The target, a pyrin domain-containing protein from Oryzias (possibly a single domain of it): HGIIRDEREDPPKVLLEILYSLGNENFKNFIWHVTNGGFLERFPTIPPFKLEDKRREETVTVMFQSYSVHTLKVTKIVLQEMSEYNLVDKYLTDLPEIPGE

The starting design, a 93-residue minibinder: SRARRRRALRRLARAEELFAKPRLTEADRREIRRLGRELARDVGDPRVAYNFYIAGSLPYLFGRLGDAALEAELRRQQAANSRRLRRRIRRMQ

Computed backbone of the complex, before any changes:
């Protein structure tokens, strides 16, 4: 891999590479799940206007602004809901514990 | 206490110097993370540590990728966040 895997160092780059790995249809599905997902019980959905017509790069920014320390956990939940298990296994299998909020 | 408040203001000022650099070394990134953890303890809010890690990452990532507009917006947001944190520190008992 060319990615830095040290979670202390670069969670935004991990998310960006995940979003680059999604084709356009799956990227739209990812956005739909983040804006409309009832399965995100512990995490608020992002209002659709913040992600409508955004590029992958802007989506990374909005995700971290919305979910902060939990961003990769939310990403994992969404990818599992989309059955993107290969991406979860590749990027997200060993997420660190996040200190209290 | 006044000592904790003064120390937090010094740490924030140092972090702002680092955030102003157009490029960060790995040593700079380690220092930002350390300052963020120290400030999180000073204000009693662990989210400060993560916000500092992001502020030392996102603008520089998109700057290296050539997205100057997104880099500039993120730097403006970082500056606003720093002003809010400074006000919060000044109000500390």
């Amino acid at each position: 891999h060319g990615i830095i895997r040290d979670e202390r160092e670069d969670p935004p780059k991990v998310l960006l590479e995940i979003l680059y790995s999604l084709g356009n249809e799956n990227f739209k599905n990812f956005i739909w799940h983040v804006t409309n997902g009832g399965f995100l019980e512990r995490f608020p959905t992002i209002p659709p206007f913040k992600l409508e017509d955004k590029r992958r790069e802007e989506t990374v920014t909005v995700m971290f602004q919305s979910y902060s320390v939990h961003t990769l956990k939310v990403t994992k939940i969404v990818l599992q809901e989309m059955s993107e298990y290969n991406l979860v296994d590749k990027y997200l299998t060993d997420l660190p514990e996040i200190p209290g909020e | 206490s006044r000592a904790r408040r003064r120390r937090a203001l010094r740490r924030l000022a140092r972090a702002e110097e680092l955030f102003a650099k157009p490029r960060l070394t790995e040593a700079d990134r380690r220092e930002i993370r350390r300052l963020g953890r120290e400030l999180a303890r000073d204000v009693g809010d662990p989210r400060v540590a993560y916000n500092f890690y992001i502020a030392g990452s996102l603008p520089y990532l998109f700057g290296r990728l050539g997205d100057a507009a997104l880099e500039a917006e993120l730097r403006r947001q970082q500056a606003a966040n720093s002003r809010r944190l400074r006000r919060r520190i000044r109000r500390m008992q």

The site was largely helical. It included the target's Pro11 and Pro12, just after the acidic Glu9 and Asp10, and a stretch from Arg55 to Val69 that mixed charged, polar and hydrophobic side chains. All structures and binding effects described here were computed from modelled complexes, and none was measured.

The binder's third helix supplied most of the initial packing. Its Tyr50 lay against the target's Phe64, Ser68 and Val69, while Tyr53, Ile54, Leu58 and Phe62 met the target's Pro11, Phe64, Pro12 and Glu57, respectively. From the fourth helix, Leu70 and Leu74 rested on target Glu57 and Thr61, and Gln77 hydrogen-bonded to target Gln65. Salt bridges joined binder Arg33 to target Glu9 and binder Asp67 to target Arg55. A script chose the mutations, all in the binder, and each variant was built on and compared with the best design so far, the incumbent.

## Ser57 to glycine

The p.Ser57Gly variant was predicted to engage the target less strongly than the starting design did. Ser57, in the third helix, had only grazed the target's Asp10 and Pro12, yet with glycine there the binder could not be placed reliably. Glycine has no side chain and makes a backbone more flexible, so the mutation may have loosened the main binding helix as well as removing a light contact.

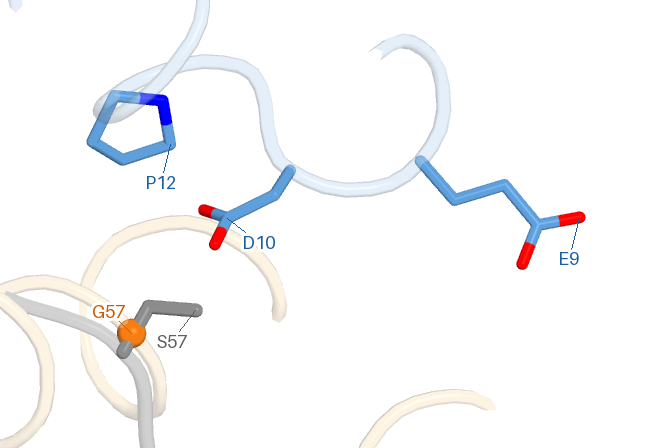
The p.Ser57Gly site, with the old side chain in gray, the new residue in orange and target Glu9, Asp10 and Pro12 in blue. Here and below, any dashes link polar atoms that lie close in one sampled model; the text goes by what most predictions agree on, which may be fewer bonds.

## Arg37 to asparagine, Leu70 to isoleucine

What p.Arg37Asn + p.Leu70Ile did to predicted binding was weaken it. Arg37, in the second helix, had no consistent contact with the target, whereas Leu70 leaned on target Glu57. The variant gave no dependable bound arrangement from which to read new contacts. Because the mutations arrived together, this result could not assign the loss to either one, and the pair was dropped.

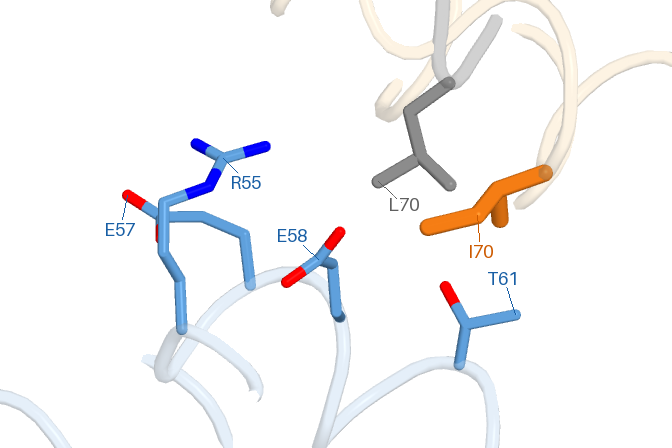
Close-up of p.Leu70Ile with target Arg55, Glu57, Glu58 and Thr61.

## Phe62 to lysine

The computed effect of p.Phe62Lys on binding was detrimental. Phe62, late in the third helix, had lain against target Glu57, and the lysine variant's position on the target was uncertain. A positive charge beside a glutamate can look attractive, but glutamate also has a short hydrocarbon stem on which a ring can rest. That packing may have been worth more than a possible salt bridge.

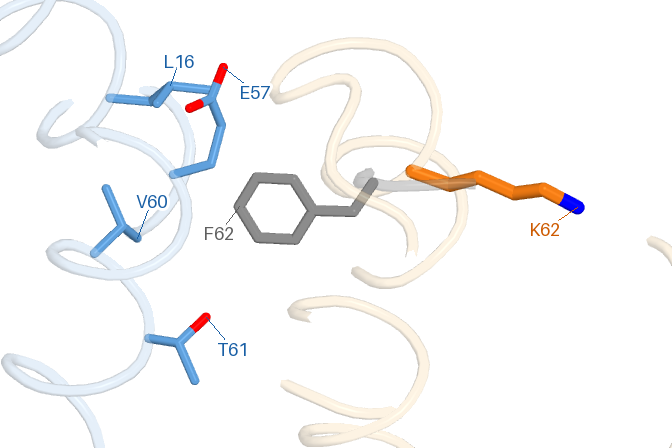
The p.Phe62Lys variant laid onto the earlier design's pose, with target Leu16, Glu57, Val60 and Thr61.

## Gly44 to aspartate, Leu70 to isoleucine

The p.Gly44Asp + p.Leu70Ile variant bound less strongly than the incumbent in the modelling. Gly44 sat in the loop before the third helix without a steady target partner, and Leu70 had touched target Glu57. Neither replacement could be located on the target with confidence. Loop glycines often adopt backbone angles that other residues tolerate poorly, which offered one possible explanation, but p.Gly44Asp was never tested alone.

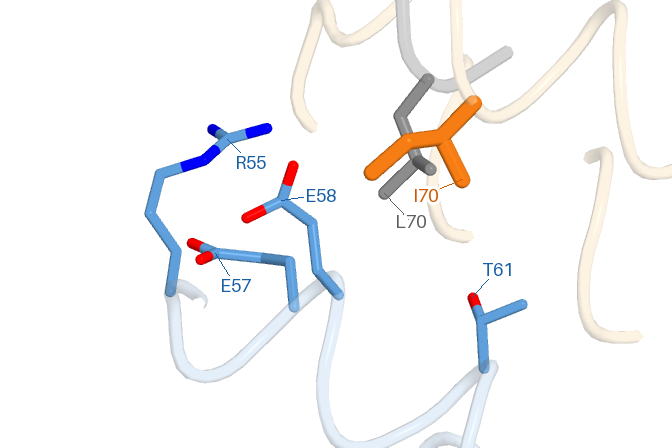
The p.Leu70Ile mutation beside target Arg55, Glu57, Glu58 and Thr61.

## Tyr53 and Leu58 to phenylalanine

Together, p.Tyr53Phe + p.Leu58Phe weakened predicted binding. These third-helix residues had covered adjacent target prolines, Tyr53 on Pro11 and Leu58 on Pro12, and no trustworthy complex emerged once they were replaced. One mutation removed a hydroxyl while keeping the ring, and the other put a larger, flatter group where a branched one had been. Lost hydrogen-bonding capacity or crowding could have been responsible, and the variant did not separate them.

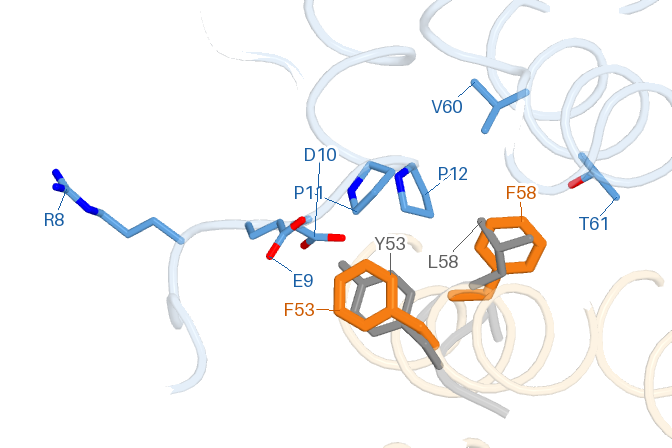
Close-up of p.Tyr53Phe + p.Leu58Phe with target Arg8 through Pro12, Val60 and Thr61.

## Phe62 to threonine

The predicted effect of p.Phe62Thr on binding was unfavorable. The ring that had rested on target Glu57 was gone, and the modelling did not settle on a binding mode. Threonine is much shorter than phenylalanine and less comfortable in a helix, so it plausibly failed to cover the same surface.

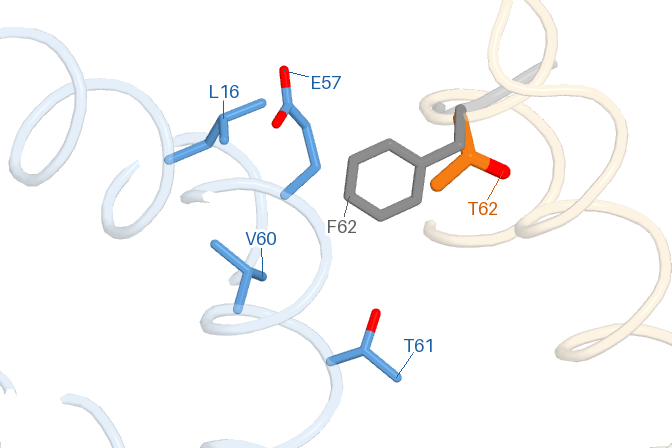
The p.Phe62Thr variant superimposed on the earlier design's pose, near target Leu16, Glu57, Val60 and Thr61.

## Phe62 to arginine

The p.Phe62Arg variant was expected to hold the target less strongly than the incumbent did. Arginine offered length, a flat end group and a charge complementary to target Glu57, but no reliable arrangement replaced the phenylalanine contact. Alongside lysine and threonine, this suggested that the position needed nonpolar packing despite its acidic neighbor. The starting design remained the incumbent.

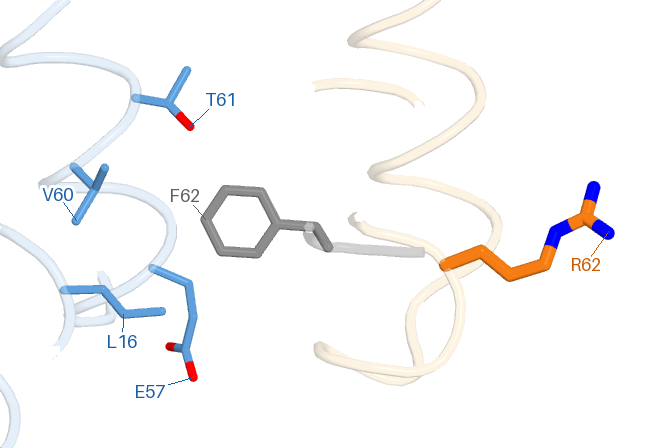
The p.Phe62Arg variant overlaid on the earlier design's pose, with target Leu16, Glu57, Val60 and Thr61.

## Leu70 to isoleucine

What p.Leu70Ile alone did to predicted binding was strengthen it greatly. Leucine had met target Glu57, while isoleucine lay against both Glu57 and Glu58. The binder also shifted on the target and gained contacts along its third helix: Pro46 reached target Pro99, Asn51 hydrogen-bonded to target Ser68, and Ile54 met target Pro11.

Isoleucine has the same atoms as leucine but branches closer to the backbone, and that shape may have let the helices seat better. The same mutation had appeared in two losing pairs, which now pointed to p.Arg37Asn and p.Gly44Asp as liabilities, at least alongside Ile70. This variant became the incumbent, and Ile70 was carried forward.

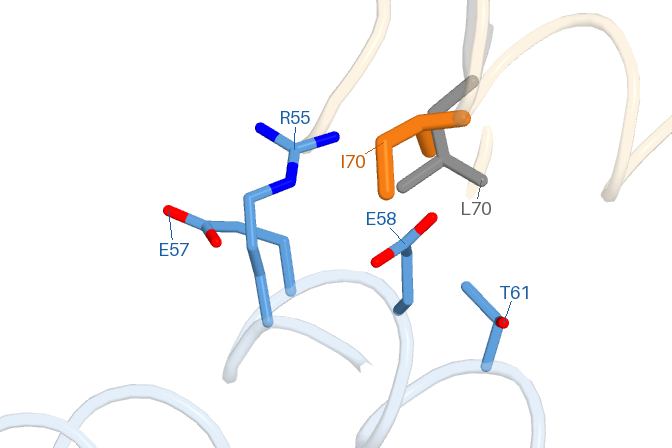
The p.Leu70Ile site with target Arg55, Glu57, Glu58 and Thr61.

## Ser82 to asparagine

The modelled effect of p.Ser82Asn on binding was strongly detrimental. Neither side chain at this fourth-helix position made steady contact with the target. Even so, the binder moved, losing the packing of its Pro46 and Arg47 against target Pro99 and Val69, along with the hydrogen bond from its Asn51 to target Ser68. Asparagine is a fairly poor helix former and may have acted through the fold, but local contacts did not explain the shift.

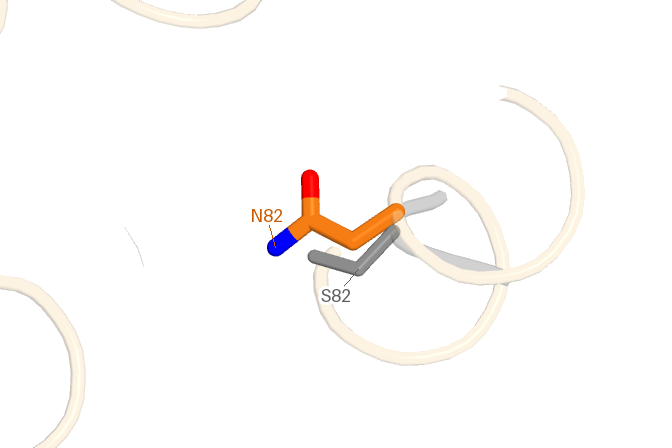
The p.Ser82Asn site with the old binder laid onto the new pose and no target residue close enough to draw.

## Arg64 to glutamine, Gln93 to arginine

The p.Arg64Gln + p.Gln93Arg variant was predicted to engage the target far less strongly than the incumbent did. Arg64 sat late in the third helix and Gln93 at the binder's C terminus, both without a regular target partner. The pair moved a positive charge while preserving the net charge, and left the bound orientation unresolved. No direct contact accounted for the loss.

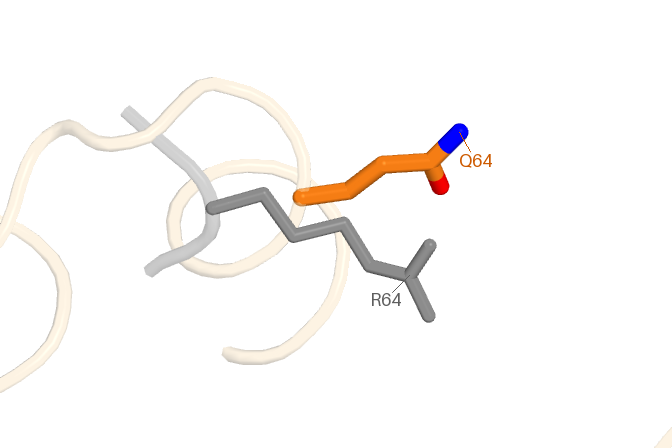
Close-up of p.Arg64Gln, with no target residue near enough to be shown.

## Arg64 to glutamine

On its own, p.Arg64Gln sharply weakened computed binding. Again the binder could not be positioned with confidence, although Arg64 had no steady target contact to lose. This mutation was therefore enough to damage this incumbent without the terminal change. An effect on the binder's own structure, or on its attraction to an acidic site, was conceivable but unproven.

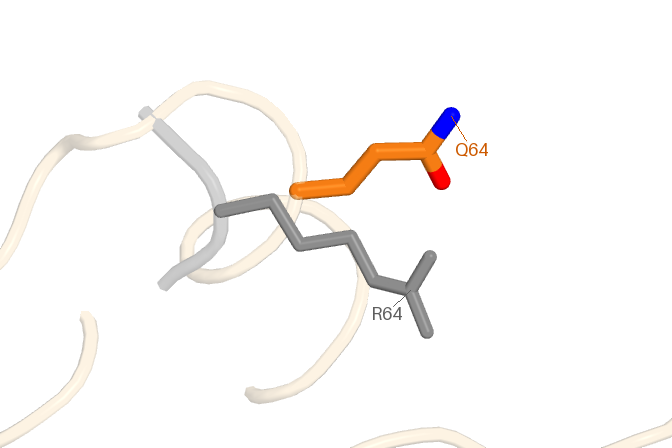
The p.Arg64Gln site, with no target residue within drawing distance.

## Gln77 to asparagine

The effect of p.Gln77Asn on predicted binding was severely detrimental. In the incumbent, Gln77 extended from the fourth helix to lie against target Thr61 and Gln65. With asparagine, no convincing complex formed. The two residues share an amide group, but asparagine is a methylene shorter, so reach probably mattered here as well as polarity.

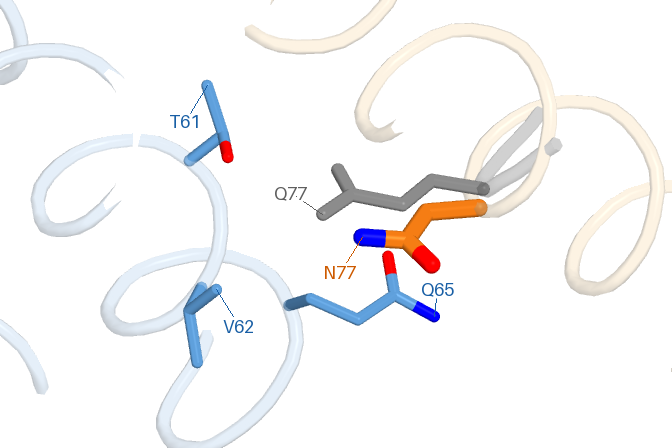
The p.Gln77Asn variant laid onto the earlier design's pose, with target Thr61, Val62 and Gln65.

## Phe62 to tryptophan, Arg84 to glutamate

The p.Phe62Trp + p.Arg84Glu variant was computed to bind far more weakly than the incumbent. Phe62 had by now nestled among target Leu16, Glu57, Val60 and Thr61, while Arg84, in the fourth helix, only brushed target Gln65. The variant's placement was too uncertain to reveal new contacts. Tryptophan may have been too bulky, or the charge reversal may have been unwelcome near an acidic surface, but neither mutation was isolated.

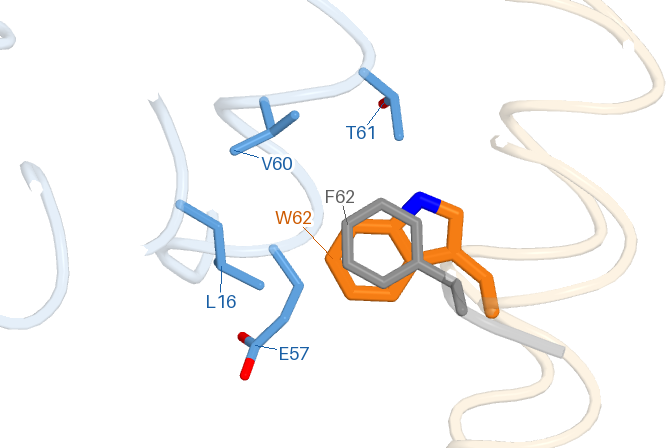
Close-up of p.Phe62Trp, with the variant set onto the earlier design's pose beside target Leu16, Glu57, Val60 and Thr61.

## Leu61 to alanine

What p.Leu61Ala did to modelled binding was weaken it greatly. Leu61, in the third helix, had covered target Pro12 and Leu16, and the alanine variant had no well-defined position on the target. Since alanine suits helices well, the likelier cause was the loss of hydrophobic packing that a lone methyl group could not supply.

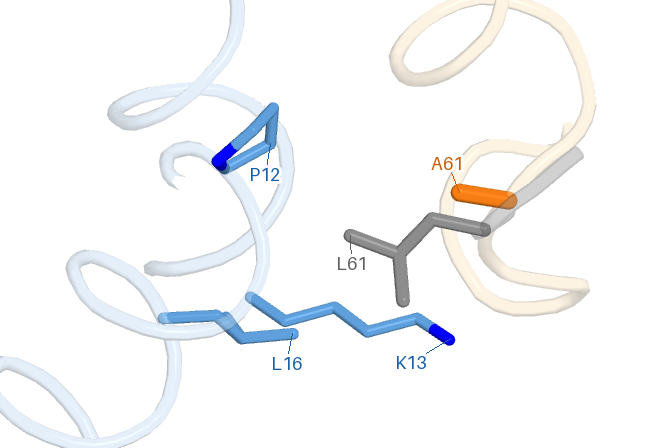
The p.Leu61Ala mutation with target Pro12, Lys13 and Leu16.

## Pro59 to isoleucine, Arg64 to glutamine

The predicted effect of p.Pro59Ile + p.Arg64Gln on binding was favorable. Neither third-helix position contacted the target consistently, before or after, and the differences appeared elsewhere. Binder Tyr50 gained a hydrogen bond to the backbone of target Ser68, and binder Gln77 regained its hydrogen bond to target Gln65. Meanwhile, the binder's Pro46, Arg47 and Asn51 lost their respective contacts with target Pro99, Val69 and Ser68.

Because p.Arg64Gln alone had badly hurt the same incumbent, adding p.Pro59Ile was what reversed the outcome. Proline lacks the backbone NH used in helical hydrogen bonding, so replacing it may have regularized the main binding helix. Whether Gln64 helped or was merely tolerated beside Ile59 stayed unknown. Both mutations were carried forward in the new incumbent.

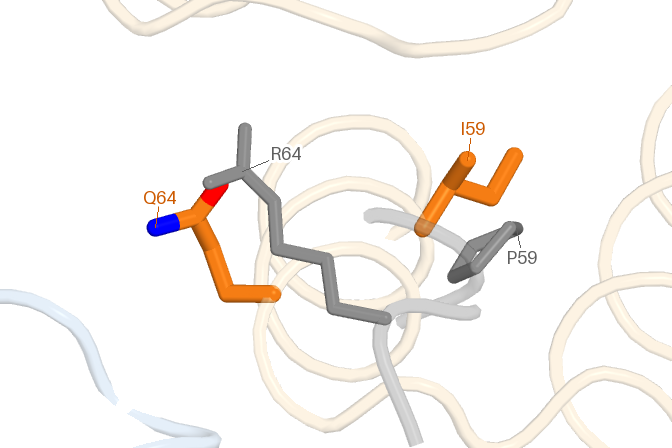
Close-up of p.Pro59Ile + p.Arg64Gln, with no target residue close enough to draw.

## Arg37 to alanine

The p.Arg37Ala variant was predicted to engage the target about as strongly as the incumbent did. Neither residue at this second-helix position had a steady target contact, although the hydrogen bond between binder Gln77 and target Gln65 disappeared. Arginine therefore seemed dispensable in this background. The earlier trouble with asparagine here might have reflected its poorer fit in a helix more than the lost charge. The mutation was not kept.

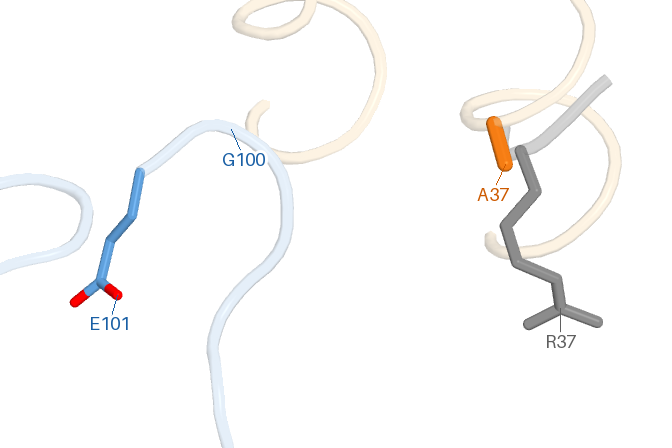
The p.Arg37Ala site with target Gly100 and Glu101.

## The resulting design and what the target favors

The best design overall carried p.Pro59Ile + p.Arg64Gln + p.Leu70Ile. Its predicted binding was far better than that of the starting design, and its interface was modelled with confidence.

Its sequence: SRARRRRALRRLARAEELFAKPRLTEADRREIRRLGRELARDVGDPRVAYNFYIAGSLIYLFGQLGDAAIEAELRRQQAANSRRLRRRIRRMQ

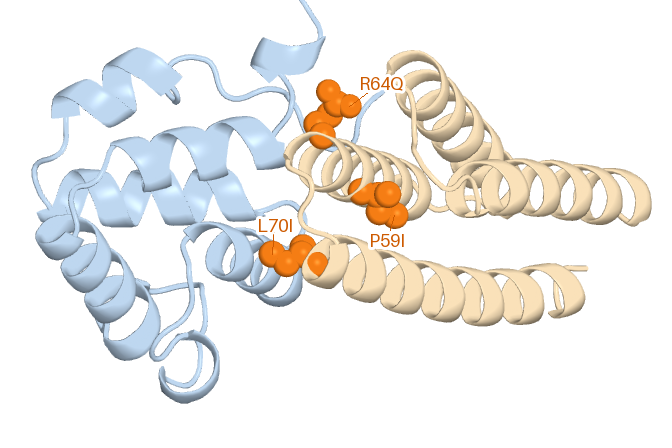
The whole final complex, with the target in pale blue, the binder in pale orange and side chains that differ from the start as orange spheres.

The predictions favored a binder helix presenting aromatic and aliphatic side chains to the target. Binder Tyr53, Ile54, Leu58 and Leu61 covered the patch around target Pro11, Pro12, Leu16 and Phe64, while binder Tyr50 lay against target Ser68, Val69, Ile98 and Pro99. Phenylalanine was the preferred residue at binder position 62, against target Glu57 and Thr61. On the next helix, isoleucine suited position 70 beside target Glu57 and Glu58, and position 77 favored glutamine's reach toward target Gln65.

Polar contacts completed the modelled interface, though most were not tested individually. Binder Arg29 and Asp67 formed salt bridges with target Asp10 and Arg55, binder Ser57 hydrogen-bonded to target Asp10, and binder Tyr50 and Tyr53 bonded to the target backbone at Ser68 and Glu9.

In the binder, the predictions argued against positively charged or small polar residues at position 62, shorter side chains at 61 and 77, and glycine at 57. They also urged care away from the interface, where Asn82 was costly and Gln64 succeeded only once isoleucine had replaced the proline within the main binding helix.